# Changing a nanobody against a Paenibacillus lipoprotein

Our target is the small peptidoglycan-associated lipoprotein from Paenibacillus: MRKLLLLALLVTLITGCSSNDREKAIDYLVKNQTNDVTVIVFGDKPSERSYIIDLQKNLQYINENLRTDNPIANVSYIDVSEKQQYNLEEIFKIQTYPHIIVFEKNQIVLEAQTPDEIVRFYEKEK

Our starting binder is this nanobody, numbered sequentially along its chain: EVQLVESGGGLVQAGGSLRLSCVASGIILKFSPVAWYRQPPGNERDWVATISGSTTNYADSVKGRFTVSRDNAKNTLYLQMNSLEPEDTATYYCWDKWVSIWGQGTLVTVSS

Predicted complex (target, then binder):
């Protein structure tokens, strides 16, 4: 009885607020953006420097060659081991790290693991 | 290699203002979450402010007095400090969370 009630409360909290929590989390993540693109990298430990350098080079390449009129300016890193306002791992169903989500305004346009995937995505748009 | 170099520290009277700079090499600051920390004499490092993407966040003790900003052309992080108090006396460090690299620090002394 108590375990079933606790399970029901847990499931109700997660499933009953899932879509509303997702919209609030997205708004939280993309608020105060200076343009329409936000790139968020999720990690569970400090990233290897080569991964970060590759990501930065790829973003600079995109801005110089693919998005010259509307460059990517909003780039964030979230360590999921730190306390968060939202359960981002559950909301976005993140299971492996590093994980990249690219937003255009409030819409997820890409989920990726590697910096190359971002370049390929924007190359296909052109 | 990746380096962060702070400057702009010095002696300032209470109520005064100071701007700190942190120049980065080997990384692109506009694509990195960077922060200011400070270490008061005889104490541990305390978080001051963070800039990540377009988002800034501040410790309660500095809100309304300090402003973090970035000049992307110079690959430089700034901390504008206004209405300085003796309690702001510390060595100020910039930190890149993603690469986990600290600068060497710049000393700020606020006299009463």
């Amino acid at each position: 009885m108590r375990k079933l009630l606790l399970l029901a409360l847990l499931v109700t909290l997660i499933t009953g607020c899932s879509s509303n929590d997702r919209e609030k989390a997205i708004d939280y993540l993309v608020k105060n953006q200076t343009n329409d693109v936000t790139v968020i990298v999720f990690g569970d430990k400090p990233s290897e420097r080569s991964y970060i350098i590759d990501l930065q080079k790829n973003l600079q390449y995109i801005n110089e060659n693919l998005r010259t009129d509307n460059p990517i300016a909003n780039v964030s890193y979230i360590d999921v081991s730190e306390k968060q306002q939202y359960n981002l791992e559950e909301i976005f169903k993140i299971q492996t790290y590093p994980h990249i989500i690219v937003f255009e305004k409030n819409q997820i346009v890409l989920e990726a693991q590697t910096p190359d995937e971002i370049v390929r995505f924007y190359e296909k748009e052109k | 290699e990746v380096q962060l170099v702070e400057s702009g520290g010095g002696l300032v009277q209470a109520g005064g203002s100071l701007r700190l700079s942190c120049v980065a090499s080997g990384i692109i600051l506009k694509f990195s979450p960077v922060a200011w920390y400070r270490q008061p004499p005889g104490n541990e490092r305390d978080w001051v402010a963070t800039i990540s993407g377009s988002t800034t966040n501040y410790a309660d003790s500095v809100k309304g007095r300090f402003t973090v900003s970035r000049d992307n052309a110079k690959n430089t992080l700034y901390l504008q400090m206004n209405s300085l108090e003796p309690e702001d006396t510390a060595t100020y460090y910039c930190w890149d969370k993603w690469v986990s690299i600290w600068g060497q620090g710049t000393l700020v002394t606020v006299s009463s």

Every structure and binding effect here is inferred by computation rather than observed.

## Step 1: Proline in place of Phe31, tyrosine in place of Lys97

Owing to these two binder changes, the predicted complex weakens sharply. In the starting design, our reference, Phe31 in the CDR1 loop lies against the target's Gln56, Leu59, Gln60 and Val75, and its backbone hydrogen-bonds to Gln56. Lys97 in CDR3 forms a salt bridge with target Glu82.

Proline lacks a backbone NH and tyrosine lacks a charge, so either could be responsible. The variant cannot be placed reliably on the target, and we keep the reference.

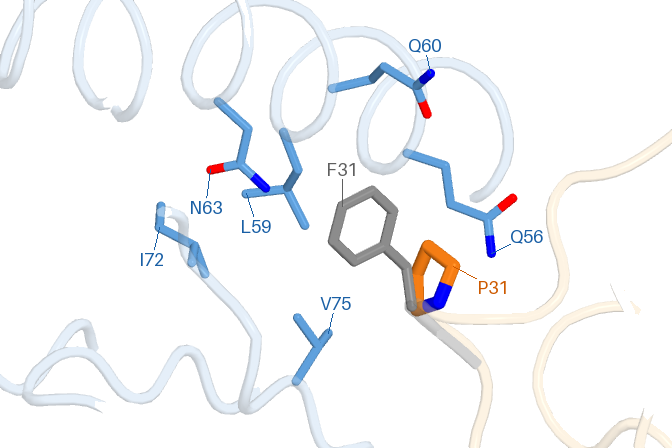
Proline (orange) in place of Phe31 (gray), overlaid on the earlier pose, with target residues including Gln56, Leu59 and Val75 in blue. Each close-up shows one of several predicted models, with close polar atoms joined by dashes; the description keeps to bonds found in a majority of the models.

## Step 2: Alanine in place of Pro33, glutamine in place of Ser52

Against the reference, this variant wins on predicted affinity. In CDR2, Ser52 only grazes the target strand from Val75 to Tyr77, whereas the longer glutamine rests against Ser76 and hydrogen-bonds to it. In CDR1, alanine gives up proline's contact with target Tyr77. The new bond may outweigh that loss, but we cannot separate the changes, and both carry forward.

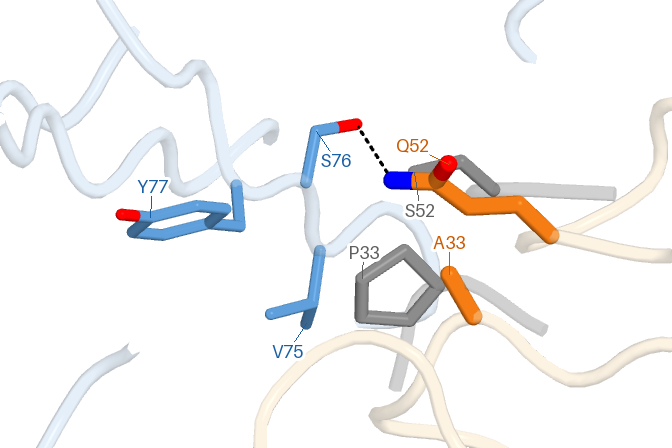
Glutamine in place of Ser52 and alanine in place of Pro33, beside target Val75, Ser76 and Tyr77.

## Step 3: Glutamine in place of Lys30, asparagine in place of Gly53

Assuming the binder acquires both changes, we expect a far more stable complex. Position 30 in CDR1 hardly reaches the target either way. In CDR2, however, a glycine that skims target Ala73 becomes an asparagine that meets Asn74 and hydrogen-bonds to the Val75 backbone. A short amide plausibly suits the exposed backbone of this strand. Both changes enter the reference.

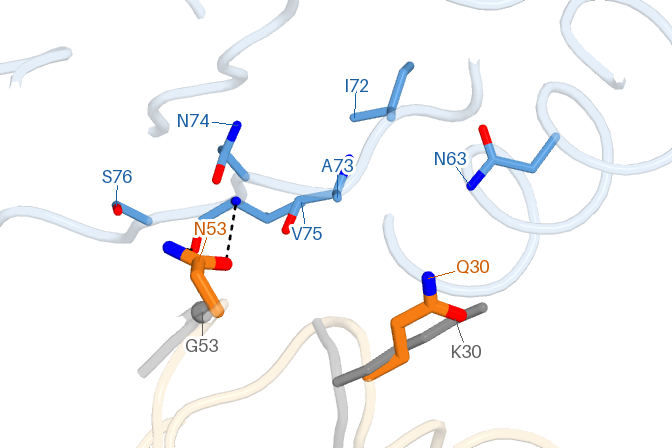
Asparagine in place of Gly53 and glutamine in place of Lys30, with target Asn63 and Ile72 through Ser76.

## Step 4: Isoleucine in place of Val99

A note on this CDR3 change: predicted binding goes down. Both side chains sit against target Arg49 and Ile52, but the binder's backbone hydrogen bond to Arg49 disappears. Perhaps the extra carbon nudges the loop out of position. We keep valine.

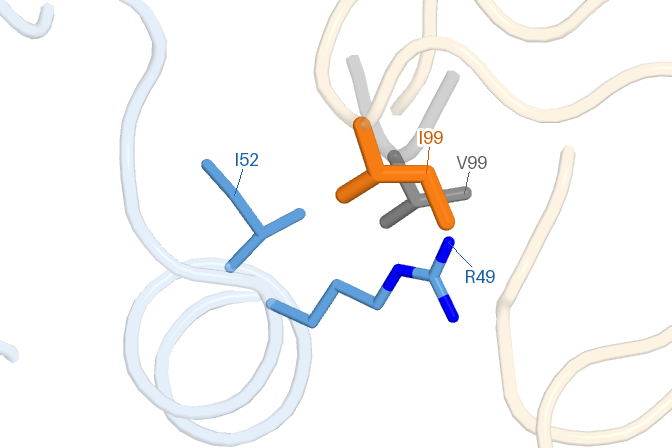
Isoleucine in place of Val99, beside target Arg49 and Ile52.

## Step 5: Proline in place of Gly26, leucine in place of Ile28

In this model, these CDR1 changes appear to leave the binder much worse at binding. Proline makes fuller contact with target Ile53 than glycine does, but leucine loses target Gln60 while holding on to Gln56. The binder's Val99 also loses its bond to target Arg49. A stiffer loop or a differently branched side chain could be the cause, and neither change stays.

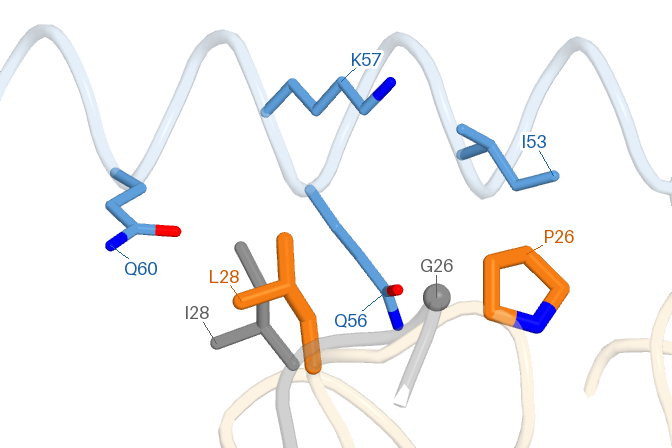
Leucine in place of Ile28 and proline in place of Gly26, with target Ile53, Gln56, Lys57 and Gln60.

## Step 6: Alanine in place of Gly26, threonine in place of Val99

Owing to this pair, the modelled complex weakens greatly. The binder shifts, so that position 26 brushes target Ala73 and Val75 instead of Ile53. Threonine has valine's shape, yet it loses the bond to target Arg49 and the close fit against Arg49 and Ile52. Its hydroxyl may suit that nonpolar contact poorly, though alanine could share the blame. The reference stands.

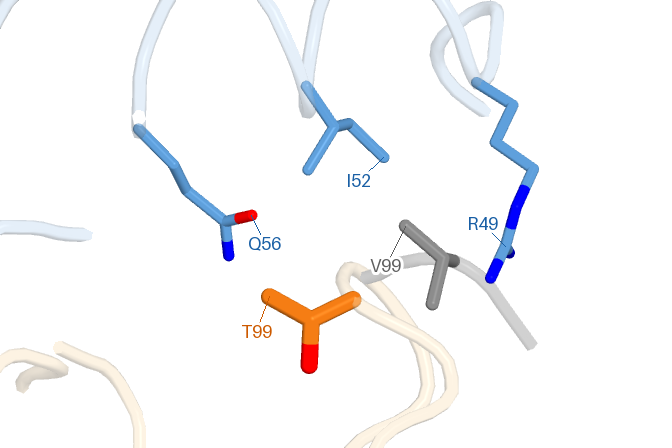
Threonine in place of Val99, with target Arg49, Ile52 and Gln56.

## Step 7: Glutamate in place of Ile28, histidine in place of Ser32

Against the reference, this CDR1 variant loses heavily on predicted affinity. Histidine gains a hydrogen bond to target Gln56, which serine only grazes. But glutamate loses target Gln60, and the binder's Phe31 no longer nestles against Gln56 and Gln60. New polar contacts apparently cannot make up for a looser fit on this helix, so we drop both changes.

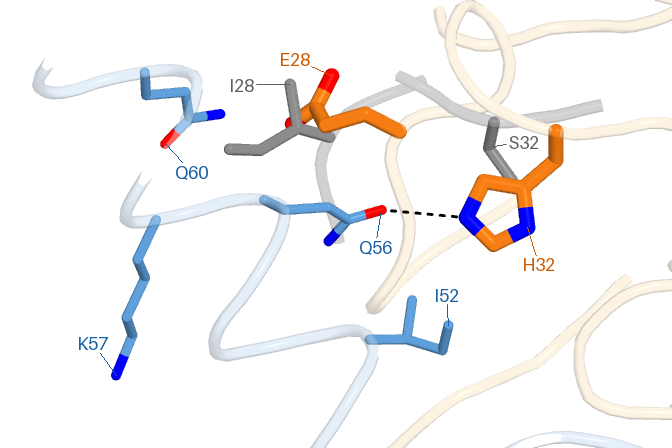
Glutamate in place of Ile28 and histidine in place of Ser32, with target Ile52, Gln56, Lys57 and Gln60.

## Step 8: Tryptophan in place of Phe31, histidine in place of Ser54

If the binder takes both changes, the complex is predicted to be about as stable as before. Tryptophan reproduces phenylalanine's contacts. In CDR2, histidine settles against target Asn32 and Thr34, where serine makes scant contact, but the binder's Asn53 loses its bond to target Val75. Gains and losses may cancel, and we adopt neither change.

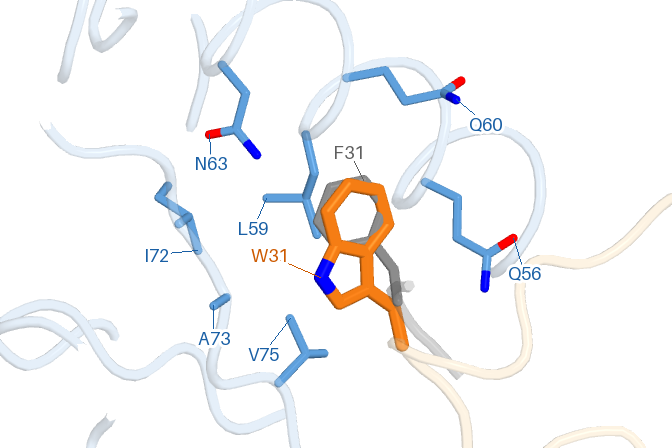
Tryptophan in place of Phe31, among target residues including Gln56, Leu59, Gln60 and Val75.

## Step 9: Lysine in place of Gln52, aspartate in place of Ser100

A note on these two new charges: computed binding stays roughly put. Lysine keeps glutamine's hydrogen bond to target Ser76, though not the one it makes to the Val75 backbone in the current reference. Aspartate in CDR3 might have paired with target Arg49, but like serine it only brushes it. The reference is unchanged.

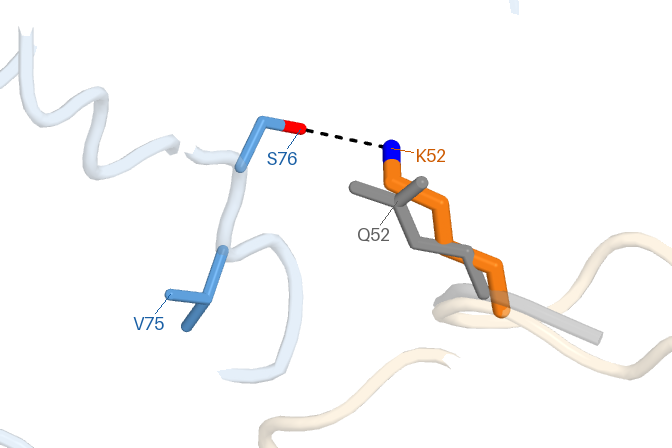
Lysine in place of Gln52, beside target Val75 and Ser76.

## Step 10: Tryptophan in place of Phe31, alone

In this model, tryptophan alone appears to leave the binder no better or worse at binding. It again covers target Gln56, Leu59, Gln60 and Val75 and keeps the backbone bond, while contacts elsewhere reshuffle. The site seems to accept either aromatic ring without rewarding size. Phenylalanine stays.

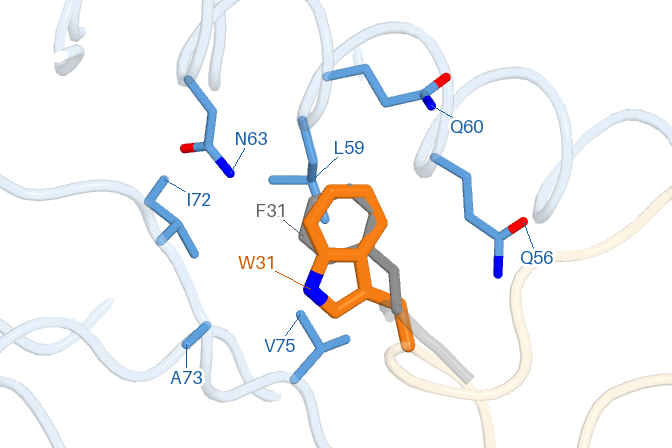
Tryptophan in place of Phe31 as a single change, near target Gln56, Leu59, Gln60 and Val75.

## Step 11: Tyrosines in place of Gly26 and Ile28

With both tyrosines, the predicted complex holds together about as before. The binder's Tyr26, like glycine, scarcely meets target Ile53. Its Tyr28 preserves isoleucine's contacts with target Gln56 and Gln60. Recall that the leucine and glutamate variants both lose Gln60, which suggests that reaching it matters, although position 28 never changes alone. We keep the reference.

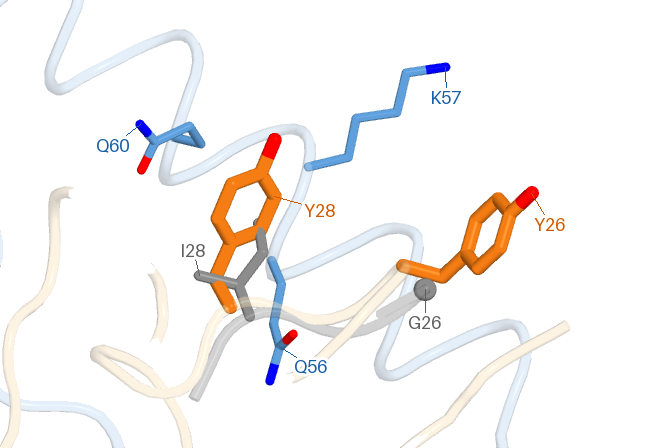
Tyrosines in place of Ile28 and Gly26, with target Gln56, Lys57 and Gln60.

## Step 12: Glycine in place of Asn53

Against the reference, this reversal loses on predicted affinity. Without the side chain, the contact with target Asn74 and the bond to the Val75 backbone vanish, and the binder's Val99 loses its bond to target Arg49. Because the binder retains Gln30, this step isolates a contribution from asparagine, which we keep.

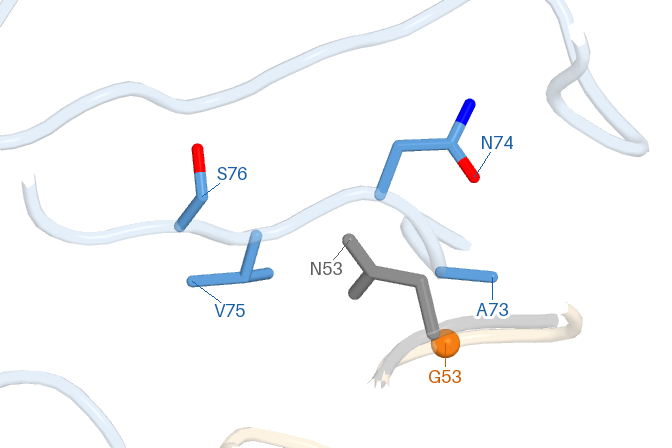
Glycine in place of Asn53, beside target Ala73 through Ser76.

## Step 13: Threonine in place of Trp98

Assuming the binder acquires this much smaller CDR3 residue, the modelled complex is about as stable as before. Tryptophan spans target Ile52, Val75, Ser76 and Tyr77, while threonine retains only Ile52 and Tyr77. Other binder residues may compensate, as Phe31, Ser32 and Ile101 gain contacts with target Tyr77, Gln56 and Arg49, respectively. Tryptophan remains in the reference.

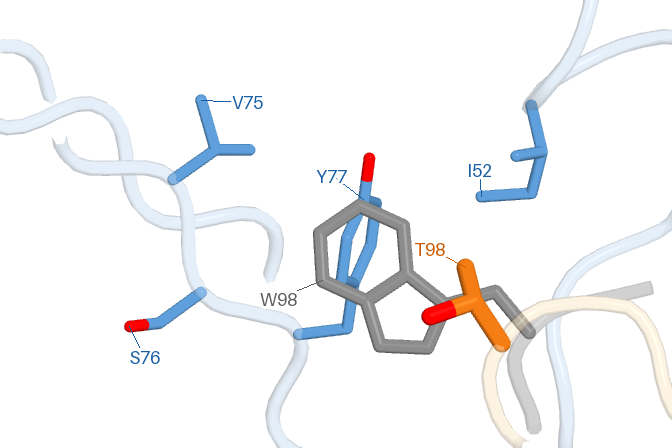
Threonine in place of Trp98, with target Ile52, Val75, Ser76 and Tyr77.

## Step 14: Leucine in place of Ile27

A note on this CDR1 change: predicted binding goes up. Both residues merely skim target Ile53 and Gln56, so local contacts do not explain it. The effect may be indirect: in CDR3, Val99 now meets target Ile53, and the Ser100 backbone hydrogen-bonds to target Arg49. Leucine joins the reference.

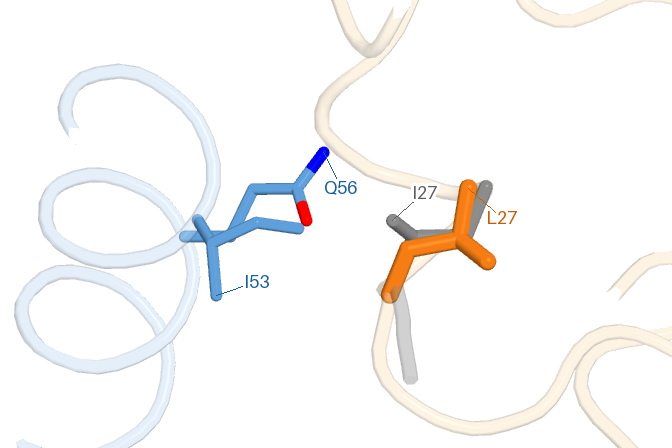
Leucine in place of Ile27, near target Ile53 and Gln56.

## Step 15: Aspartate in place of Val99

In this model, aspartate appears to leave the binder far worse at binding. It forms a salt bridge with target Arg49 and keeps the backbone bond, but the contact with target Ile53 goes, as does the bond from binder Ser100. The bridge probably cannot repay the cost of stripping water from a charge beside nonpolar residues. Valine stays.

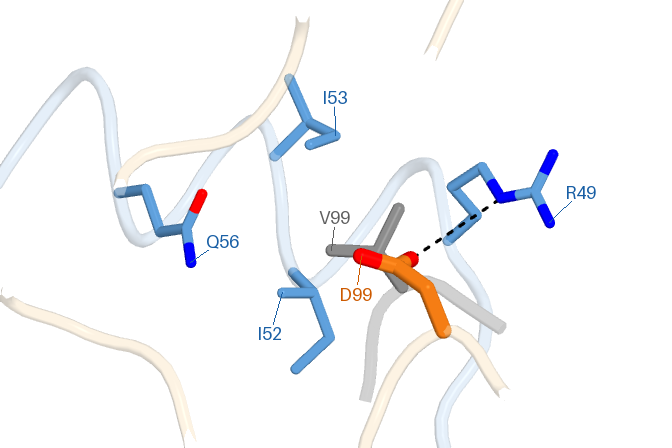
Aspartate in place of Val99, with target Arg49, Ile52, Ile53 and Gln56.

## Step 16: Histidine in place of Asn53

Owing to this CDR2 change, the predicted complex weakens. Histidine still meets target Asn74 and finds hydrogen bonds to Gln33 and the Ala73 backbone, but gives up the bond to Val75. The binder's Phe31, Val99 and Ser100 also lose contacts, suggesting that the ring unsettles the wider fit. We keep asparagine.

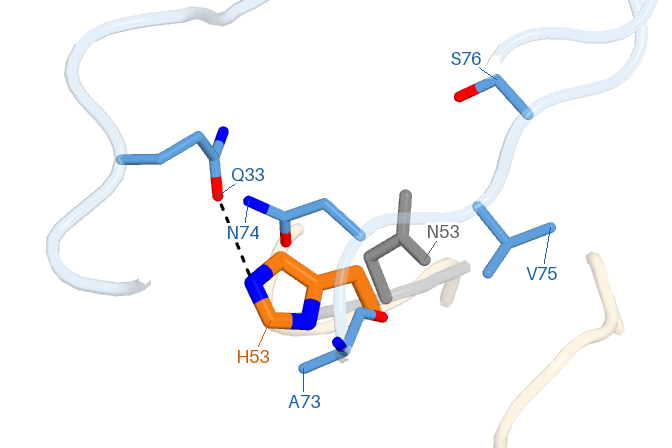
Histidine in place of Asn53, with target Gln33 and Ala73 through Ser76.

## The resulting design and what the target wants

The best design overall comes from step 14: EVQLVESGGGLVQAGGSLRLSCVASGLILQFSAVAWYRQPPGNERDWVATIQNSTTNYADSVKGRFTVSRDNAKNTLYLQMNSLEPEDTATYYCWDKWVSIWGQGTLVTVSS

It differs from the start by Leu27, Gln30, Ala33, Gln52 and Asn53. It is predicted to bind far better, with a confidently modelled interface.

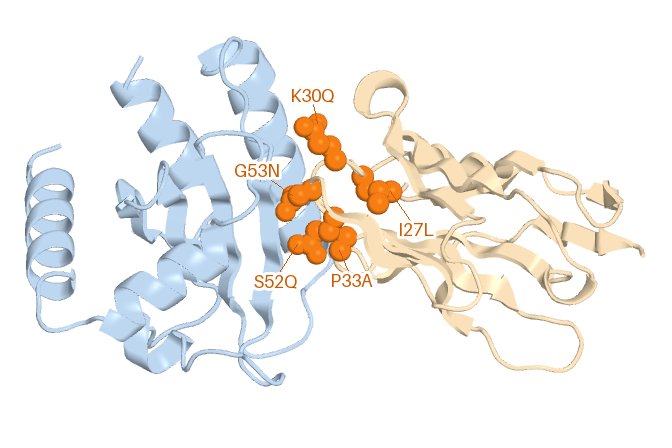
The whole final complex, with the target pale blue, the binder pale orange and the changed side chains as orange spheres.

Along the target helix around Gln56 and Gln60, the predictions favor an aromatic ring at binder position 31 and isoleucine or tyrosine at 28. They prefer leucine to isoleucine at 27, apparently for indirect reasons.

Along the target strand from Asn74 to Tyr77, they favor asparagine at binder position 53, bonded to the target backbone, and a long polar side chain at 52 that reaches target Ser76. The binder's Trp98 makes broad contact here, yet threonine does about as well.

Beside target Arg49 and Ile53, they favor small, nonpolar valine at binder position 99, with the CDR3 backbone hydrogen-bonded to the arginine.

The predictions argue against extra bulk or a negative charge at binder position 99, and against glycine or histidine at 53. Threonine at 99, proline at 26 or 31, and leucine or glutamate at 28 also deserve caution, although each appears only alongside another change.